# Shaping a minibinder to the helical face of TusA

The surface that this binder covers on the sulfurtransferase TusA, from Alphaproteobacteria, is made of two helical stretches and the loops leading into them. It mixes nonpolar side chains with acidic and basic ones. The binder is a 69-residue minibinder that meets this surface mainly through its third helix.

Target sequence: MTKKILLDVKGLRCPIPVLRAEKIVKKLKTGDTLEVLTTDPKSIQDFKAFCKVANCLFQSFKKTKGVFTILICKGI

Starting binder sequence: SPEEEFEEVRRLARRVRRLVRKKVKSEKDIEPIVKIFRRELIKRGFSPSNIEEGVLIMYIFLNRLLNAQ

In silico complex, binder last:
């Protein structure tokens, strides 16, 4: 059974959002997803870089009313 | 304290970013810097947890430098 975890880091700046994501991802199983809410547009590239080193798949992002929602999936 | 140690790791990461700002021109430039930074943190006796977080911070900083071109 896969989980979907919400991480709310709206208003936080580099590198805090990625550090918090890393702590959650360490506890996730393969296939679990992390949904990240951020207001810093530069977080998109930060989370793409994070996925490369954390063995995660950067699935997608969308922007709604100034909030970026980033979806990340834990890999093998 | 672990929190004071982490703040020192952050300061070191910012210092290294400043020193290498103009030397990071492609992705291949990142790995050597991160390796040296990790070795420096180990040498200073920081905890494994703070070392790994510091390495992640450095990686993110250097990727931002590359993408700011």
């Amino acid at each position: 059974m896969t989980k979907k975890i919400l991480l709310d880091v709206k208003g936080l700046r580099c590198p805090i959002p990625v550090l918090r994501a890393e702590k959650i991802v360490k506890k996730l199983k393969t296939g679990d997803t992390l949904e990240v809410l951020t207001t810093d547009p530069k977080s998109i590239q930060d989370f793409k870089a994070f996925c490369k080193v954390a063995n995660c798949l950067f699935q997608s992002f969308k922007k709604t009313k100034g909030v970026f929602t980033i979806l990340i999936c834990k890999g093998i | 304290s672990p929190e004071e140690e982490f703040e020192e790791v952050r300061r070191l990461a910012r210092r290294v970013r400043r020193l290498v700002r103009k030397k990071v021109k492609s992705e291949k430039d990142i790995e050597p810097i991160v390796k040296i930074f990790r070795r420096e943190l180990i040498k200073r006796g920081f905890s494994p947890s703070n070392i790994e977080e510091g390495v992640l911070i450095m990686y993110i900083f250097l990727n931002r430098l590359l993408n700011a071109q």

Nothing here has been tested at the bench: the structures and all effects on binding are computed predictions. At each step, a script mutates the working design, meaning the best sequence so far, and the variant is compared with it. Mutations are carried forward only when the variant comes out ahead.

## The first helix and the target's cysteine loop

Step 1 makes the mutation Arg10Glu, and predicted affinity is much higher. Position 10 lies in the binder's first helix, where the arginine only grazes target Pro15. The glutamate does the same, so direct contacts do not explain the gain. One possibility is electrostatics at a distance: the target is rich in lysine, and exchanging a positive charge for a negative one may make the binder a more compatible partner. Glu10 becomes part of the working design.

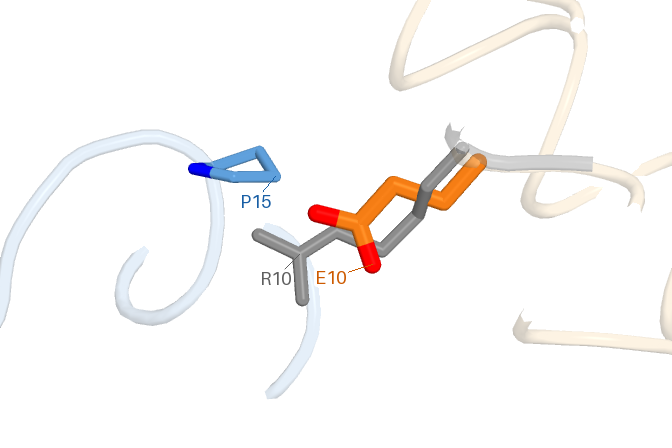
Arg10Glu is shown near target Pro15, with the old side chain in gray, the new one in orange and the target residue in blue. In every panel, a dashed line is a polar contact in that particular model; a bond that most other predictions lack is treated as absent in the text.

Step 2, Arg14His, leaves predicted affinity about where it was. One turn farther along the same helix, the arginine brushes target Cys14 and Pro15, whereas the histidine makes no lasting contact. Elsewhere, binder Asn67 comes to rest against target Gln45. The arginine's light touch on the loop appears to count for little, and the working design keeps Arg14.

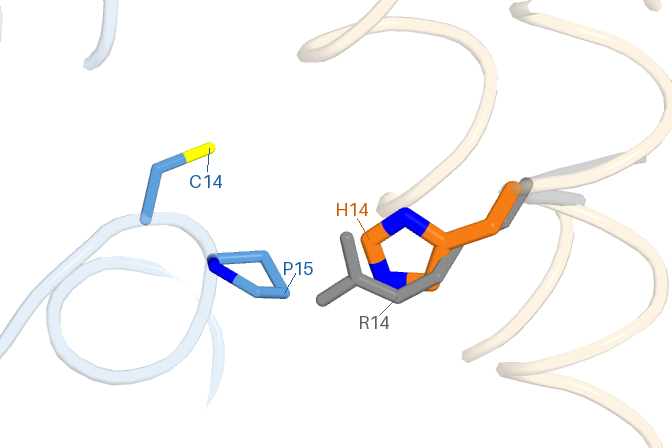
Arg14His is shown with target Cys14 and Pro15.

## Along the third helix

With Arg64Val, in step 3, the modelled interface deteriorates sharply. Binder Arg64, near the end of the third helix, lies against target Cys14, Lys42 and Asp46 and forms salt bridges with Asp40 and Asp46. Arginine suits such a site because its long stem provides packing while its positive tip pairs with carboxylates. Valine has neither the reach nor the charge, which may be why the variant cannot be placed reliably on the target. Arg64 stays.

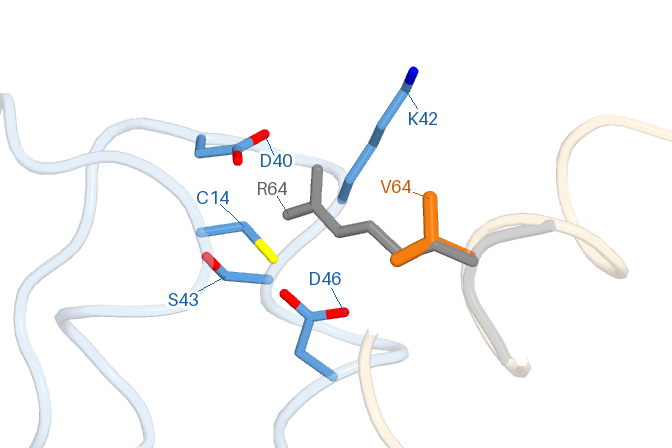
Arg64Val is shown with target Cys14, Asp40, Lys42, Ser43 and Asp46, the variant overlaid on the earlier design's pose.

Step 4 introduces Glu53Leu, giving a poorer predicted binder. The glutamate, earlier in the third helix, touches target Leu19 and sits close to the like charge of target Glu22, so a neutral replacement might seem attractive. The leucine, however, leans on Glu22 in place of Leu19. Neighboring binder Glu52 also loses its salt bridge with target Lys26, along with its own proximity to Glu22, while binder Asn67 gains packing and a hydrogen bond with target Gln45. The losses apparently outweigh the gains and any relief of repulsion, and Glu53 is retained.

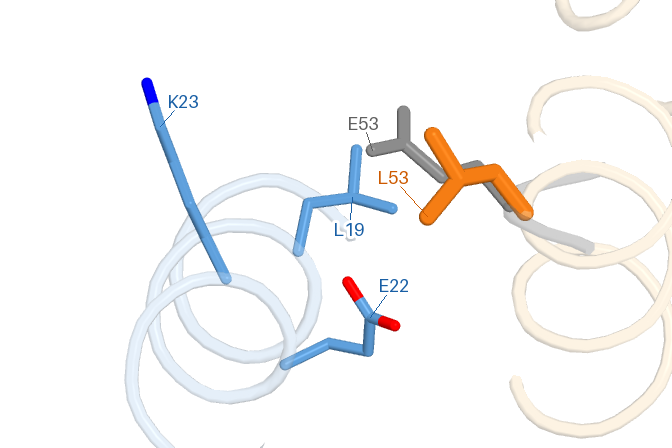
Glu53Leu is shown with target Leu19, Glu22 and Lys23.

Step 5 pairs Leu56Trp with Asn67Leu, and the variant comes out far behind in the prediction. Binder Leu56 nestles among target Val18, Glu22 and Phe50, while Asn67, at the end of the same helix, only skims target Gln45. No dependable binding arrangement emerges for the double mutant. Tryptophan may be too bulky for the space that leucine fills, but the effects of the two mutations cannot be separated. Neither is kept.

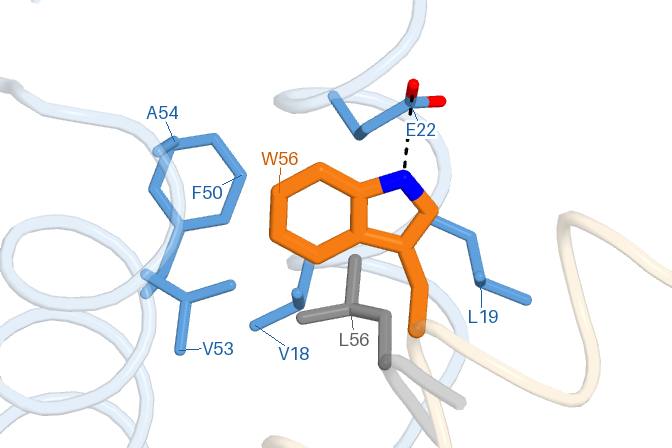
Leu56Trp is shown among target Val18, Leu19, Glu22, Phe50, Val53 and Ala54.

Step 6 tests Ile57Phe, for which predicted affinity is much lower. The binder's isoleucine rests on target Pro15 and Leu19, spanning the junction of loop and helix. Phenylalanine keeps Pro15 and reaches Cys14 but gives up Leu19. Since both side chains are hydrophobic, the likely difference is shape: a broad, rigid ring seems unable to sit where the smaller branched group does. The mutation is dropped.

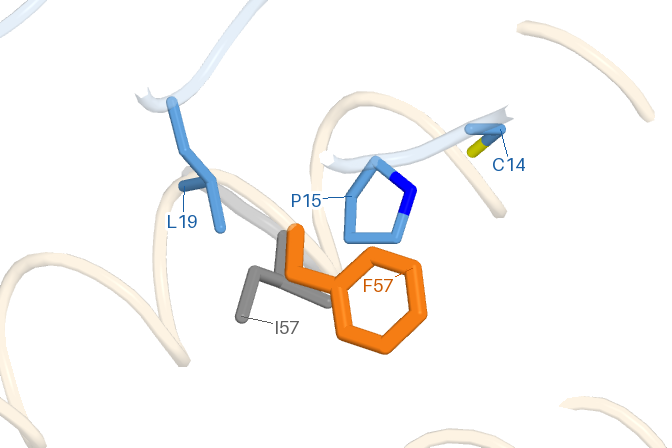
Ile57Phe is shown with target Cys14, Pro15 and Leu19.

In step 7, Leu56Ile yields a far poorer predicted binder. Where leucine fits against target Val18, Glu22 and Phe50, the isoleucine variant has no well-defined placement from which to read contacts. The two residues contain the same atoms, but isoleucine branches one carbon closer to the backbone. This suggests that the site is sensitive to side-chain geometry even when size and hydrophobicity are matched. Leu56 remains.

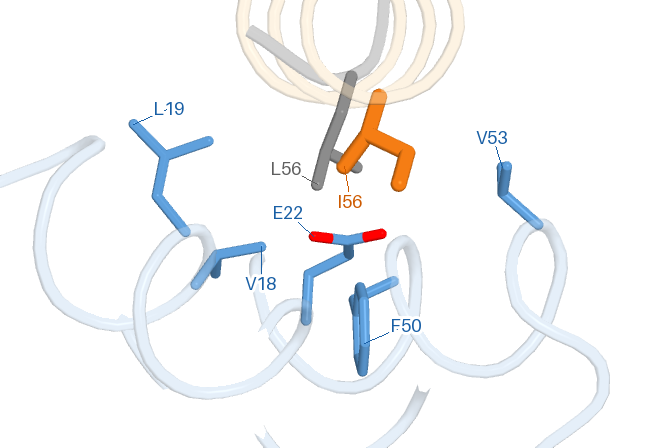
Leu56Ile is shown among target Val18, Leu19, Glu22, Phe50 and Val53.

Step 8 makes Arg64Tyr, and the design falls far behind in the prediction. Arginine's salt bridges with target Asp40 and Asp46 are unavailable to a neutral ring, and the variant's position on the target becomes uncertain. Tyrosine is much larger than valine and can donate a hydrogen bond, yet those properties seem no substitute for a flexible, positively charged side chain. The working design is unchanged.

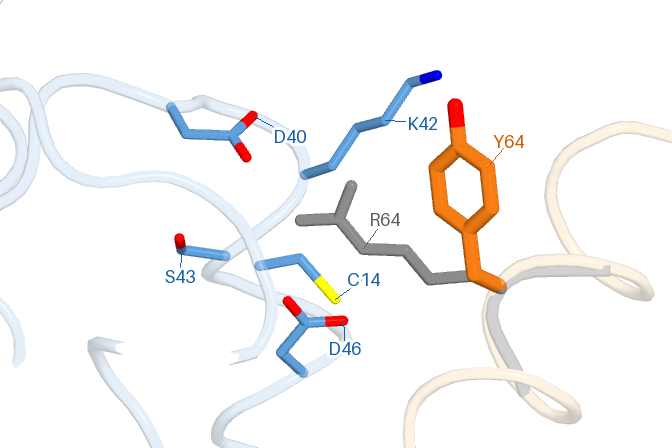
Arg64Tyr is shown with target Cys14, Asp40, Lys42, Ser43 and Asp46, the variant superimposed on the earlier design's pose.

Under Glu53Phe, the mutation in step 9, the modelled interface deteriorates severely. The glutamate lies against target Leu19 and near Glu22; with phenylalanine, no trustworthy complex is predicted. Taken with Glu53Leu, this suggests that a hydrophobic group is ill suited to these charged surroundings, which include target Lys23, a salt-bridge partner of Glu53 in the starting design. The glutamate stays.

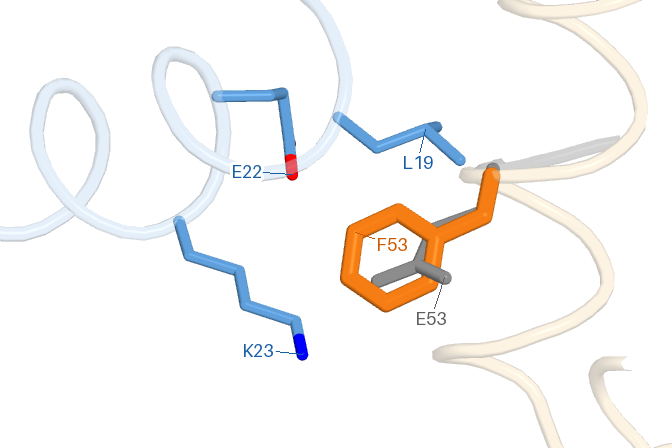
Glu53Phe is shown with target Leu19, Glu22 and Lys23.

## The central patch and its flanks

Step 10 combines Glu27Tyr and Ile60Met, and predicted affinity is far lower. Glu27, in the binder's second helix, forms a salt bridge with target Lys52, whereas tyrosine finds no stable partner. In the third helix, Ile60 presses against target Val18 and Asp46; methionine retains Val18 but exchanges Asp46 for Ala49. The lost charge pair, the altered packing or both could be responsible. Both mutations are discarded.

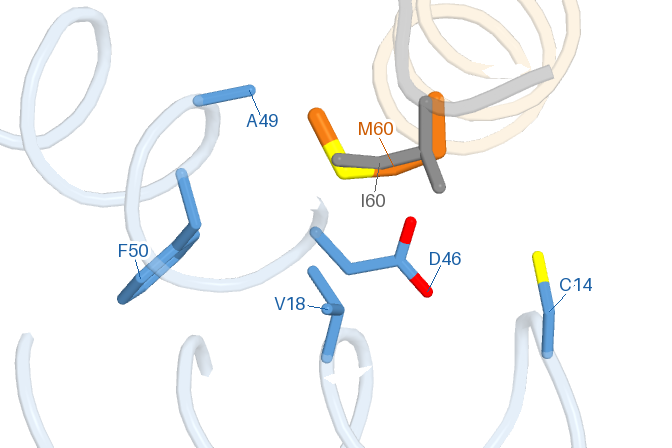
Ile60Met is shown with target Cys14, Val18, Asp46, Ala49 and Phe50.

Step 11, Ile57Leu, comes out behind in the prediction. Leucine keeps the isoleucine's contact with target Pro15 but loses Leu19, and binder Phe61 no longer rests on target Cys14. A new hydrogen bond from binder Asn67 to target Gln45 does not make up the difference. Like phenylalanine, leucine lacks a branch at the beta carbon, the side-chain atom next to the backbone, and that branch may help position 57 meet Pro15 and Leu19 together. Leucine is not adopted.

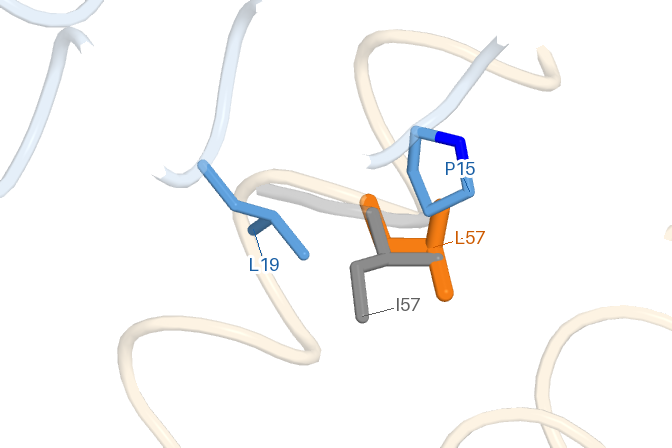
Ile57Leu is shown with target Pro15 and Leu19.

Arg64Trp and Asn67Leu enter together in step 12 and produce a much poorer predicted binder. In the working design, Arg64 engages target Cys14, Asp40, Lys42 and Asp46, while Asn67 has only a glancing contact with Gln45. The variant cannot be positioned with any certainty. Loss of the arginine is a plausible cause, given steps 3 and 8, although Asn67Leu has not been examined alone and may contribute. The pair is set aside.

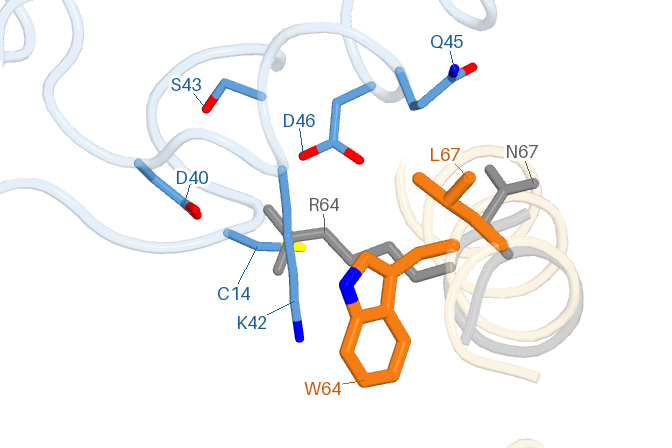
Arg64Trp and Asn67Leu are shown with target Cys14, Asp40, Lys42, Ser43, Gln45 and Asp46, the variant overlaid on the earlier design's pose.

## On and off the contact face of the third helix

Step 13 makes Leu65Ile, and the modelled interface improves. Although position 65 adjoins binder Arg64, neither leucine nor isoleucine there maintains contact with the target. The contacts therefore offer no explanation; an indirect effect on how the binder's own helices fit together is conceivable. Ile65 joins Glu10 in the working design.

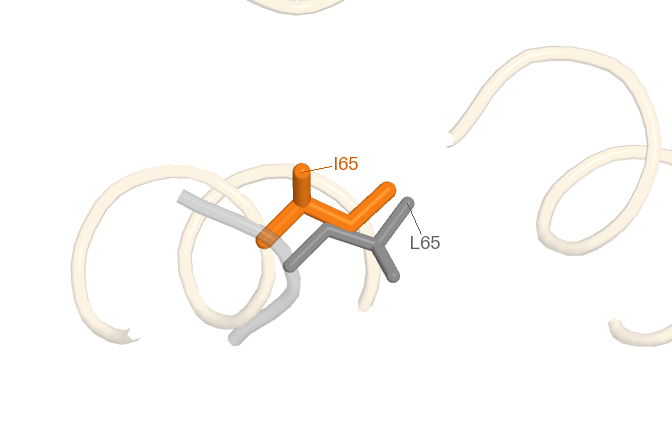
Leu65Ile is shown with no target residue near enough to be drawn.

Step 14 applies Leu56Ile to this updated design, and predicted affinity is much lower. This time the contacts can be read: isoleucine still touches target Glu22 but loses the leucine's packing against Val18 and Phe50. Binder Asn67 gains a hydrogen bond to target Gln45 without rescuing the variant. The result supports the inference from step 7, that leucine's more distant branch reaches nonpolar surface that isoleucine misses. Leu56 is retained.

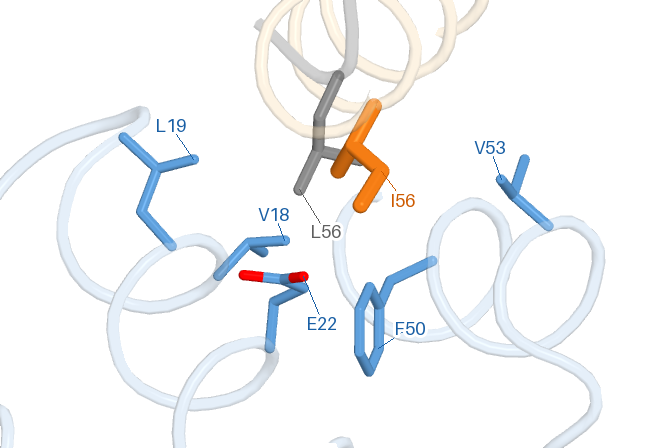
Leu56Ile is shown with target Val18, Leu19, Glu22, Phe50 and Val53.

In step 15, Ile57Val and Phe61Tyr together give a better predicted binder. Valine rests on target Pro15 and Leu19 as isoleucine does, and tyrosine preserves the phenylalanine's contact with target Cys14. With the partners unchanged, the source of the gain is unclear, and neither mutation can be credited alone. Valine does keep the beta branch that phenylalanine and leucine lack, consistent with steps 6 and 11, while tyrosine keeps the aromatic ring and adds a polar hydroxyl. Both pass into the working design.

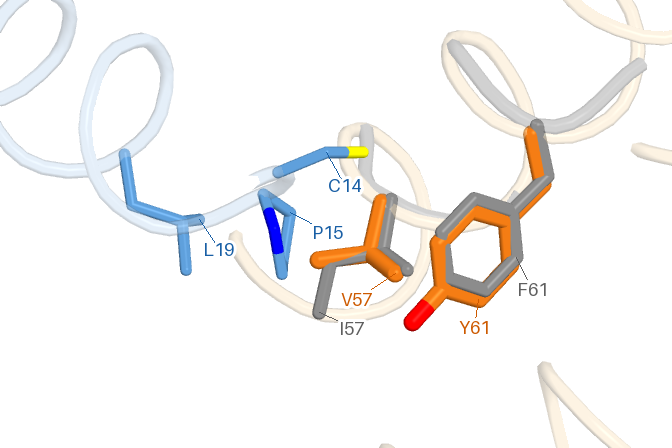
Ile57Val and Phe61Tyr are shown with target Cys14, Pro15 and Leu19.

Step 16 introduces Arg64Asn, which comes out far behind in the prediction. Arginine's salt bridges with target Asp40 and Asp46 disappear, as does its packing there. The asparagine instead grazes target Glu22 and Lys26, in a different part of the surface, indicating that the binder has shifted in the model. Binder Glu53 also leaves target Leu19, and binder Tyr61 leaves target Cys14. A short, neutral amide seems unable to hold the helix in place, so Arg64 stays.

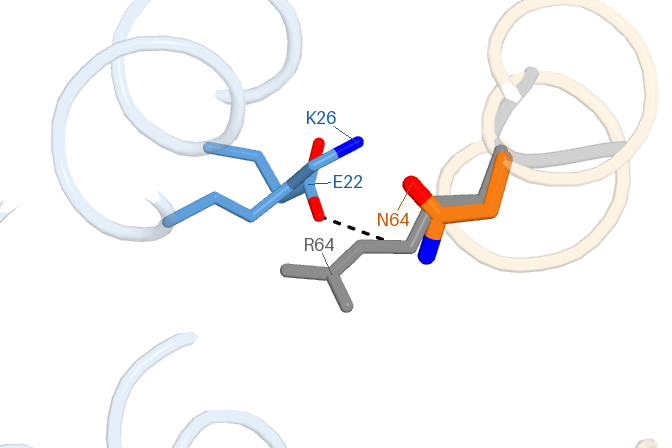
Arg64Asn is shown with target Glu22 and Lys26, the old binder superimposed on the new pose.

## The interface as a whole

The best design of the series is the one from step 15, carrying Arg10Glu, Ile57Val, Phe61Tyr and Leu65Ile. Its predicted affinity is much higher than that of the starting design, and its interface is modelled with confidence.

Final binder sequence: SPEEEFEEVERLARRVRRLVRKKVKSEKDIEPIVKIFRRELIKRGFSPSNIEEGVLVMYIYLNRILNAQ

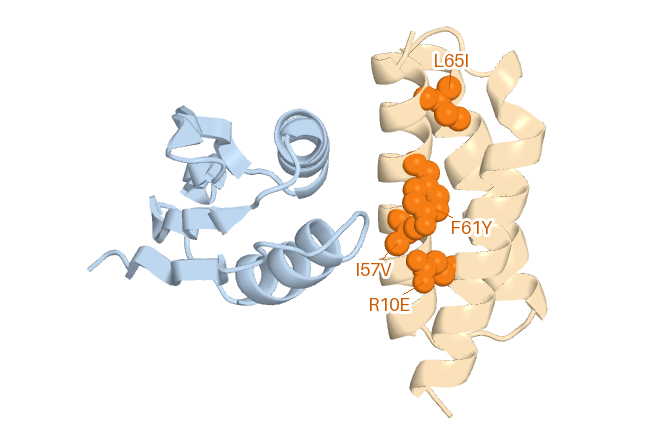
The whole final complex is shown with the target in pale blue, the binder in pale orange and the side chains that differ from the start as orange spheres.

The predictions favor a helix that combines closely fitted nonpolar side chains with a charged anchor. That anchor is binder Arg64, paired with target Asp40 and Asp46; every variant lacking it is a far poorer predicted binder. Binder position 56 favors leucine against target Val18 and Phe50, while position 57 favors a compact, beta-branched residue, valine or isoleucine, across target Pro15 and Leu19. Beside them, the best design places Ile60 on target Val18 and Asp46, and an aromatic ring at position 61 on target Cys14.

Around this center, the predictions favor glutamate over hydrophobic residues at binder position 53, which pairs with target Lys23 in the final model. Binder Glu27 and Glu52 likewise pair with target Lys52 and Lys26, and binder Phe6, Tyr59, Asn63 and Asn67 add packing, though none of these is tested on its own. Away from close contact, glutamate is preferred to arginine at position 10, and isoleucine to leucine at position 65.

The changes to avoid, according to the predictions, are neutral residues at position 64, hydrophobic ones at position 53, and added bulk or altered branching at positions 56 and 57, where even an exchange between leucine and isoleucine lowers predicted affinity.